# Substitutions in an antibody Fv against a DUF2277 protein

The target is the DUF2277 domain-containing protein of *Labilithrix luteola*.

Target sequence: MCRSIRVLHDFQPPTTEEEVRAAALQYVRKVSGMTKPTRGSTEAFERAVDEVEKATRLLLDALPPRDEPRTREGERAKARLRWQRRTA

Starting Fv, numbered sequentially along each chain: VH: EVQLVESGGGLVQPGGSLRLSCAASGYTIYSYPMHWVRQAPGKGLEWIGGISVFAGTTIFSPKFKGRFTISADTSKNTAYLQMNSLRAEDTAVYYCARKFLKDPFDYWGQGTLVTVSS VL: DIQMTQSPSSLSASVGDRVTITCRASSSASNLRVHWYQQKPGKAPKLLIYSNKYLQSGVPSRFSGSRSGTDFTLTISSLQPEDFATYYCQQILTGTTFGQGTKVEIK

Predicted starting complex, target first:
Amino acid sequence: MCRSIRVLHDFQPPTTEEEVRAAALQYVRKVSGMTKPTRGSTEAFERAVDEVEKATRLLLDALPPRDEPRTREGERAKARLRWQRRTA
Amino acid sequence: EVQLVESGGGLVQPGGSLRLSCAASGYTIYSYPMHWVRQAPGKGLEWIGGISVFAGTTIFSPKFKGRFTISADTSKNTAYLQMNSLRAEDTAVYYCARKFLKDPFDYWGQGTLVTVSS
Amino acid sequence: DIQMTQSPSSLSASVGDRVTITCRASSSASNLRVHWYQQKPGKAPKLLIYSNKYLQSGVPSRFSGSRSGTDFTLTISSLQPEDFATYYCQQILTGTTFGQGTKVEIK
Repeated sequence: MCRSIRVLHDFQPPTTEEEVRAAALQYVRKVSGMTKPTRGSTEAFERAVDEVEKATRLLLDALPPRDEPRTREGERAKARLRWQRRTA
Repeated sequence: EVQLVESGGGLVQPGGSLRLSCAASGYTIYSYPMHWVRQAPGKGLEWIGGISVFAGTTIFSPKFKGRFTISADTSKNTAYLQMNSLRAEDTAVYYCARKFLKDPFDYWGQGTLVTVSS
Repeated sequence: DIQMTQSPSSLSASVGDRVTITCRASSSASNLRVHWYQQKPGKAPKLLIYSNKYLQSGVPSRFSGSRSGTDFTLTISSLQPEDFATYYCQQILTGTTFGQGTKVEIK
């Protein structure tokens, strides 16, 4: 089962370092097909997570604020509406 | 718990130099930009500049560019403010403060006093 | 950079009074974010309100923030003795700029 990577830009309460790193890890797991690195791939896997997190942080830091920040509940409500439209 | 502790303040003569330290605990300065803010006696807050070790950049208020530099040593989890050519108007309490992305400063140190007197 | 003109520079009020402090921005940008800090004598500033209107964790609900055009307002609905302090606004959209501060004294 694949988890979607959620939007991170401009939240209240603010986006955390842990959320950014979690998104990077999810991306690397998805594209590598590995939940955890194999013995021979640990360095490459961990480097990939670090580099994706870095690129993501630099992007988020560069983006301008929205007029109103997102809320996590608001994003969940949008997701519920999209699911309802597909299953109705 | 996140803590920031400034040190290195003291009495210095005009024209002198001083290096302030901001030691962080409870998180890594690699991940969170560190900023310096000063406050002259009886006056308001004045932003000096900041460093992002993560991004490899420093930024400064135009007022302080050239005389002050900011650096960091991640192995000591410490940021530094190097102040040169000090003047009487640089007398202030100097704070370090942390931010993430474009957020406000969520944690501050207690400040260190710099007195520049002839 | 965006300038923040804070008013009043000081005020005196009684416990229970409603207190209002205003910062006027030199920019009308719709995405401008203003943060509010409280500073007690001899202490570092403490974040109260972030992004115009959101309370920082642990801040009493008597504090609120709002925006109308270029005016950003901090309101204390019922002033308490522990609210004696100086208050600063801040913007970080372009550069970092603080207002000059408002000292609140309790009669």

All structures and binding outcomes reported here are computed, not measured.

## 1. VH Phe100Leu

With VH Phe100Leu, the predicted interaction is weaker than in the starting design. The CDR-H3 phenylalanine rests against target Thr16, Glu17, Val20 and Arg57, whereas the leucine variant cannot be placed reliably. A smaller, branched side chain probably covers this surface less well. The starting Fv remains the working design.

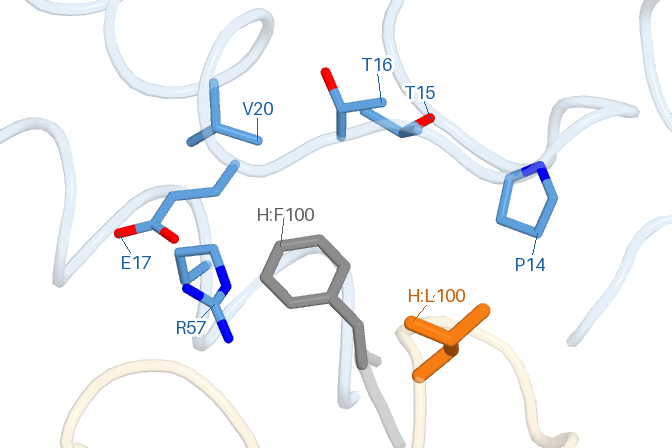
VH Phe100Leu, with the old side chain in gray, the new in orange and target residues, including Thr16, Glu17, Val20 and Arg57, in blue. Only one of the repeated predictions is pictured each time, with dashes for its possible hydrogen bonds; the discussion ignores those that don't recur across predictions.

## 2. VH Phe100Thr

For VH Phe100Thr, the prediction is much weaker binding than in the working design. Threonine is smaller and more polar than leucine, and again no dependable pose emerges. Together, these variants suggest that the patch around target Val20 needs a broad hydrophobic side chain. The phenylalanine stays.

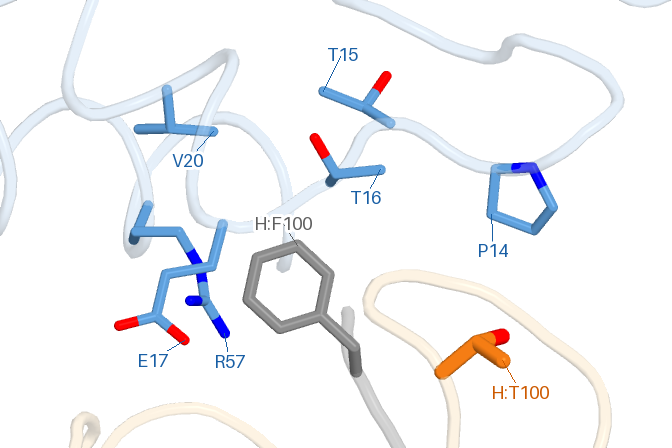
VH Phe100Thr beside target Thr16, Glu17, Val20 and Arg57.

## 3. VH Leu101Arg

Placed in the working design, VH Leu101Arg seems highly unfavorable to predicted binding. This CDR-H3 leucine lies against target Leu60 and Asp61. Arginine could in principle pair with the aspartate, but the variant has no well-defined binding mode. Nonpolar packing may matter more here than charge, and leucine is retained.

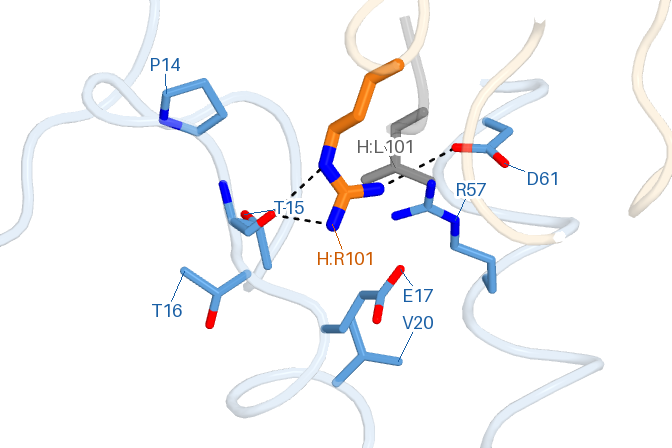
VH Leu101Arg with target Glu17, Val20, Arg57 and Asp61.

## 4. VH Pro33Lys

In the model, VH Pro33Lys appears to make the Fv better at binding the target. The CDR-H1 proline only grazes target Arg57, whereas lysine forms a salt bridge with target Asp61, the likely source of the gain. Meanwhile, the hydrogen bond from VH Lys102 shifts from the backbone of target Asp61 to that of Leu63, and VL Arg33 loses its packing against target Pro65. The substitution enters the working design.

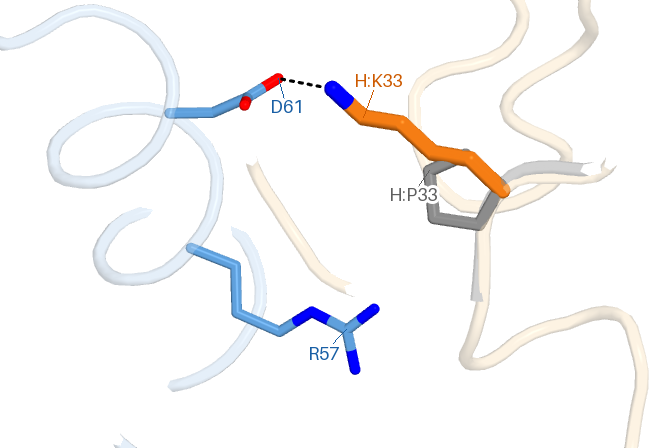
VH Pro33Lys near target Arg57 and Asp61.

## 5. VL Gly95Leu

The substitution VL Gly95Leu brings essentially no change in predicted binding. Neither residue makes a lasting target contact from this CDR-L3 position, so the added hydrophobic bulk apparently finds no partner. Glycine is kept.

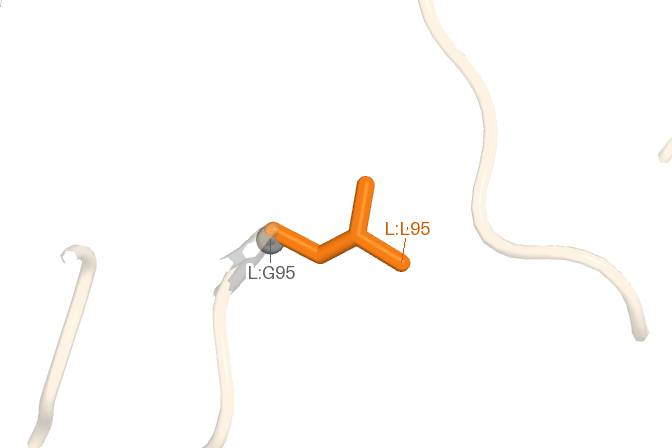
VL Gly95Leu, with no target residue near enough to be drawn.

## 6. VL Tyr50Asp

The VL Tyr50Asp variant looks like a large step backward in predicted binding. This framework tyrosine hydrogen-bonds to target Gln12 and packs against both Gln12 and Pro14. With aspartate, the pose is uncertain. A short, charged side chain is presumably a poor replacement for an aromatic ring against proline, and tyrosine stays.

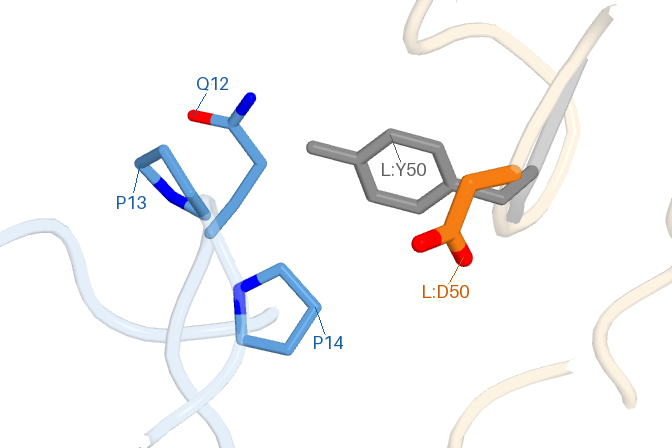
VL Tyr50Asp, superimposed on the earlier design's pose, with target Gln12, Pro13 and Pro14.

## 7. VH Asp103Asn

Owing to VH Asp103Asn, the modelled interaction is reinforced. Both residues contact target Pro14 from CDR-H3, but asparagine adds a hydrogen bond to the backbone of target Thr15. Its amide can donate a hydrogen bond, which a carboxylate cannot, and this may explain the gain.

Nearby, VH Phe100 picks up target Thr15. Elsewhere, VH Phe54 trades target Lys54 for Leu58, VL Arg33 regains target Pro65, and VH Ser31 loses its backbone hydrogen bond to target Arg57. The substitution is carried forward.

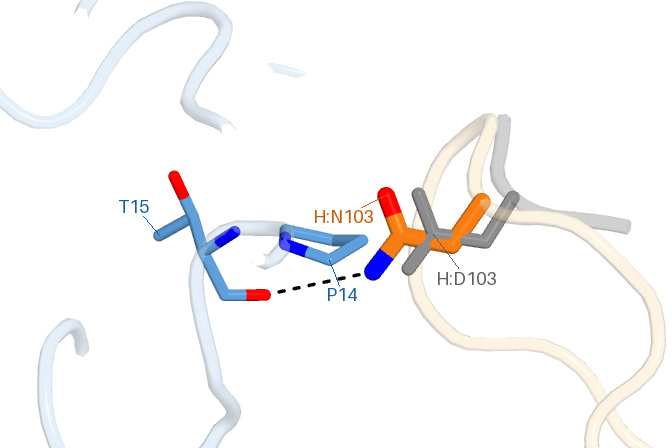
VH Asp103Asn beside target Pro14 and Thr15.

## 8. VH Ser31Lys

For VH Ser31Lys, predicted binding improves on the working design. The CDR-H1 serine rests only against target Glu17. Lysine extends along target Glu17, Glu53 and Arg57 and forms salt bridges with the glutamates. It also approaches the positive charges of target Arg21 and Arg57, but the added attraction and packing seem to outweigh any repulsion. This variant becomes the working design.

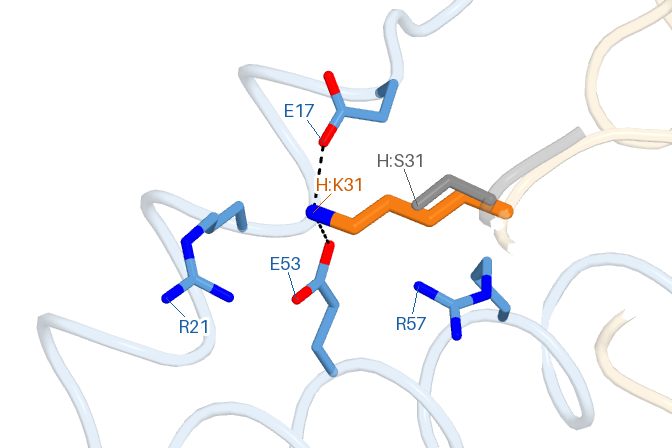
VH Ser31Lys among target Glu17, Arg21, Glu53 and Arg57.

## 9. VL Asn31Arg

VL Asn31Arg seems inconsequential for the predicted binding of the working design. In CDR-L1, arginine keeps the packing against target Pro65 but exchanges a hydrogen bond to that residue's backbone for a salt bridge with target Asp67. VL Ser30 loses its hydrogen bond to the same aspartate, and VL Arg33 and VL Leu93 no longer pack against the proline. Gains and losses plausibly cancel, and asparagine is retained.

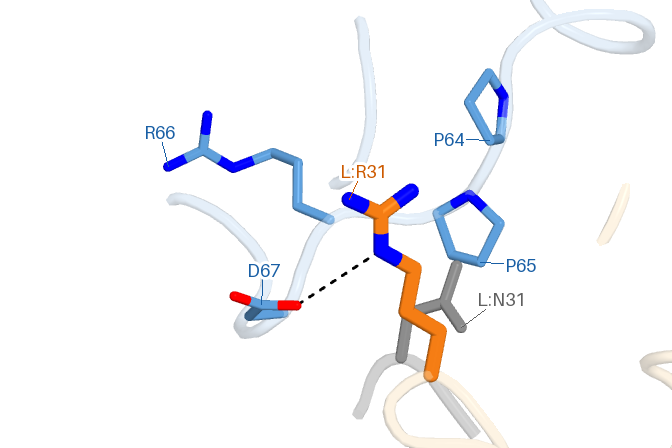
VL Asn31Arg alongside target Pro64, Pro65, Arg66 and Asp67.

## 10. VH Lys31Gln

In the model, VH Lys31Gln leaves the Fv far worse at binding the target. Glutamine still touches target Glu17 and makes a backbone hydrogen bond to target Arg57, but the salt bridges to target Glu17 and Glu53 disappear, along with some packing. Since neutral serine and glutamine both fall short, positive charge is probably what this site rewards. Lysine stays.

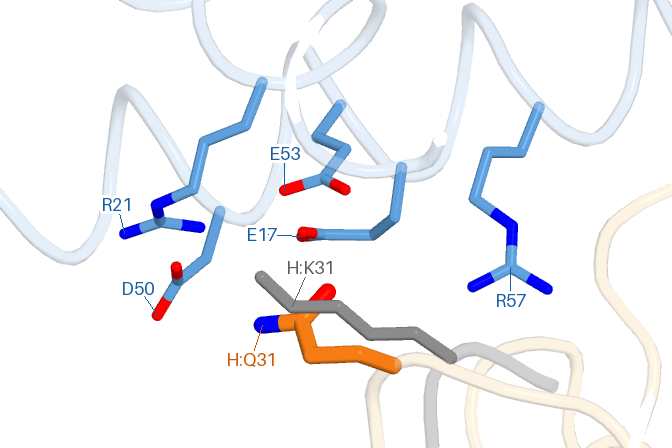
VH Lys31Gln with target Glu17, Arg21, Asp50, Glu53 and Arg57.

## 11. VL Ser30Asn

When VL Ser30Asn is introduced, predicted binding stays about the same. The CDR-L1 serine hydrogen-bonds to target Asp67, whereas asparagine simply lies against it. VH Tyr32 gains a hydrogen bond to target Glu17, and VH Lys31 loses packing against target Glu53. The serine's bond appears replaceable, but the substitution is not adopted.

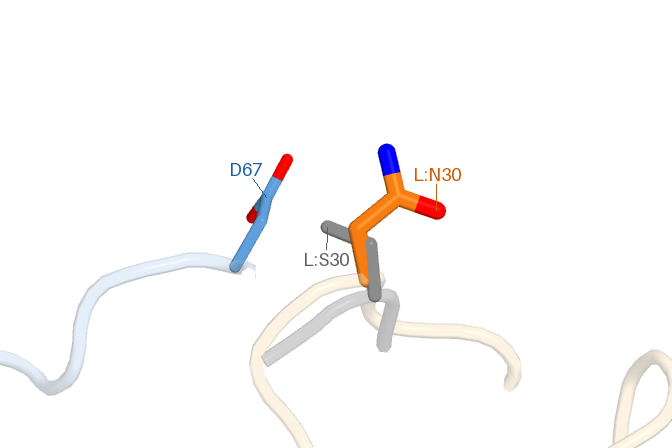
VL Ser30Asn next to target Asp67.

## 12. VL Lys53Arg

The VL Lys53Arg variant looks neutral for predicted binding. Either basic residue forms a salt bridge from CDR-L2 to target Glu68, which likely makes them interchangeable. VH Tyr32 again hydrogen-bonds to target Glu17, without evident benefit. Lysine is kept.

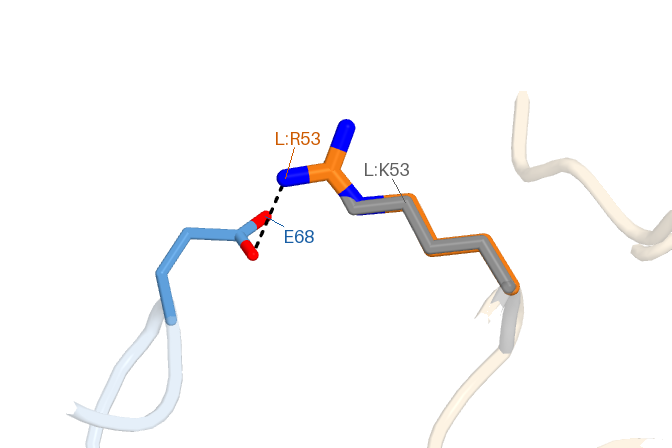
VL Lys53Arg next to target Glu68.

## 13. VL Leu93Phe

With VL Leu93Phe, the predicted strength of the interaction is essentially undisturbed. The CDR-L3 leucine sits against target Pro65, which phenylalanine only brushes, and the hydrogen bond from VH Tyr32 to target Glu17 appears here too. The leucine contact may be minor, or its loss may be offset. The working design is unchanged.

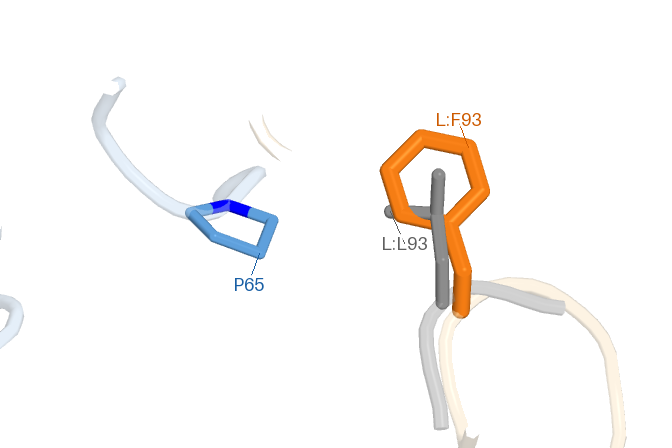
VL Leu93Phe near target Pro65.

## 14. VH Tyr30Gly

For VH Tyr30Gly, computed binding is about level with the working design. The CDR-H1 tyrosine makes only glancing contact with target Lys54 and Arg57. Glycine has no persistent contact, while VH Phe54 gains packing against target Asp61. This ring apparently contributes little, although the working design keeps it.

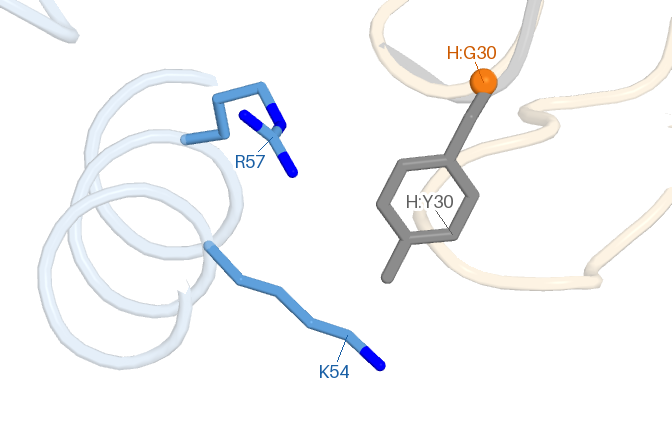
VH Tyr30Gly near target Lys54 and Arg57.

## 15. VH Lys102Arg

In the working design, VH Lys102Arg seems to have little effect on predicted binding. Both side chains hydrogen-bond from CDR-H3 to the backbone of target Asp61 and Leu63, and arginine also reaches target Pro65. Donating to the backbone is probably the main role here, and either residue fills it. Lysine remains.

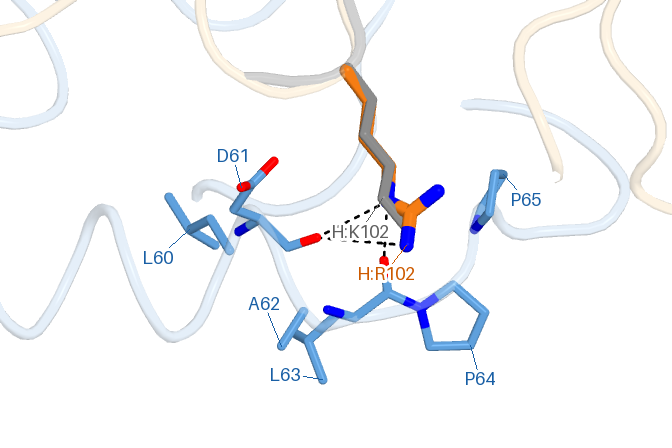
VH Lys102Arg along the target segment from Leu60 to Pro65.

## 16. VH Asn103Arg

In the model, VH Asn103Arg appears to leave the Fv worse at binding the target. Arginine keeps the contact with target Pro14 but loses the hydrogen bond to the target Thr15 backbone. VH Phe100 loses packing against target Thr15 and Val20, as does VH Lys31 against target Glu53. New hydrogen bonds from VH Tyr32 to target Glu17 and from VL Tyr50 to target Gln12 do not appear to compensate. With aspartate and arginine both inferior, a compact neutral amide seems to fit best, and asparagine stays.

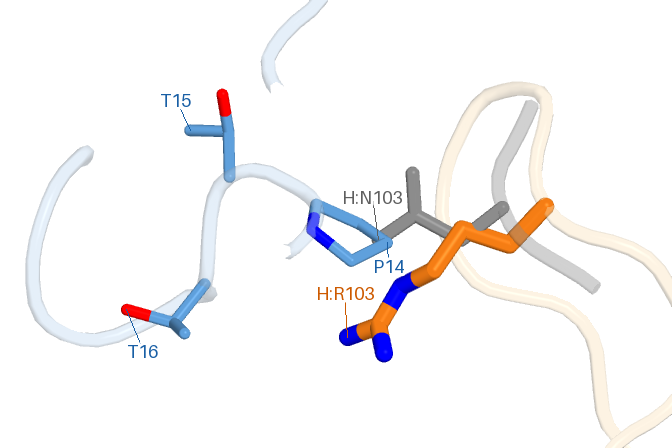
VH Asn103Arg beside target Pro14, Thr15 and Thr16.

## Final design and target preferences

The best design combines VH Ser31Lys, Pro33Lys and Asp103Asn with an unchanged VL, and is predicted to bind far better than the starting Fv.

Final sequence: VH: EVQLVESGGGLVQPGGSLRLSCAASGYTIYKYKMHWVRQAPGKGLEWIGGISVFAGTTIFSPKFKGRFTISADTSKNTAYLQMNSLRAEDTAVYYCARKFLKNPFDYWGQGTLVTVSS VL: DIQMTQSPSSLSASVGDRVTITCRASSSASNLRVHWYQQKPGKAPKLLIYSNKYLQSGVPSRFSGSRSGTDFTLTISSLQPEDFATYYCQQILTGTTFGQGTKVEIK

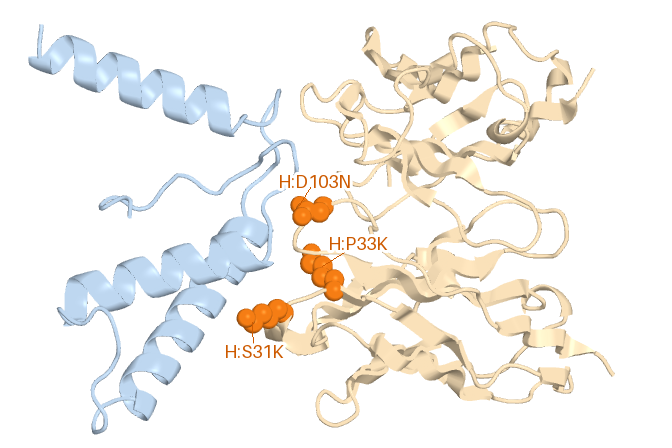
The final complex, with the target in pale blue, the Fv in pale orange and the side chains that differ from the start as orange spheres.

Against the target's helices, the predictions favor positive charge in CDR-H1 and hydrophobic packing in CDR-H3. VH Lys31 pairs with target Glu17 and Glu53, and VH Lys33 with target Asp61. The aromatic VH Phe100 covers the patch around target Val20, while VH Leu101 meets target Leu60.

Along the target's loops, they favor the small amide of VH Asn103 at the target Thr15 backbone and the ring of VL Tyr50 against target Gln12 to Pro14. Either lysine or arginine serves at VH 102 and VL 53. The substitutions tried at VH 30 and VL 30, 31, 93 and 95 make little predicted difference.

The predictions argue against shrinking VH Phe100, placing arginine at VH 101, neutralizing VH Lys31, putting a charged residue at VH 103, or replacing VL Tyr50 with aspartate.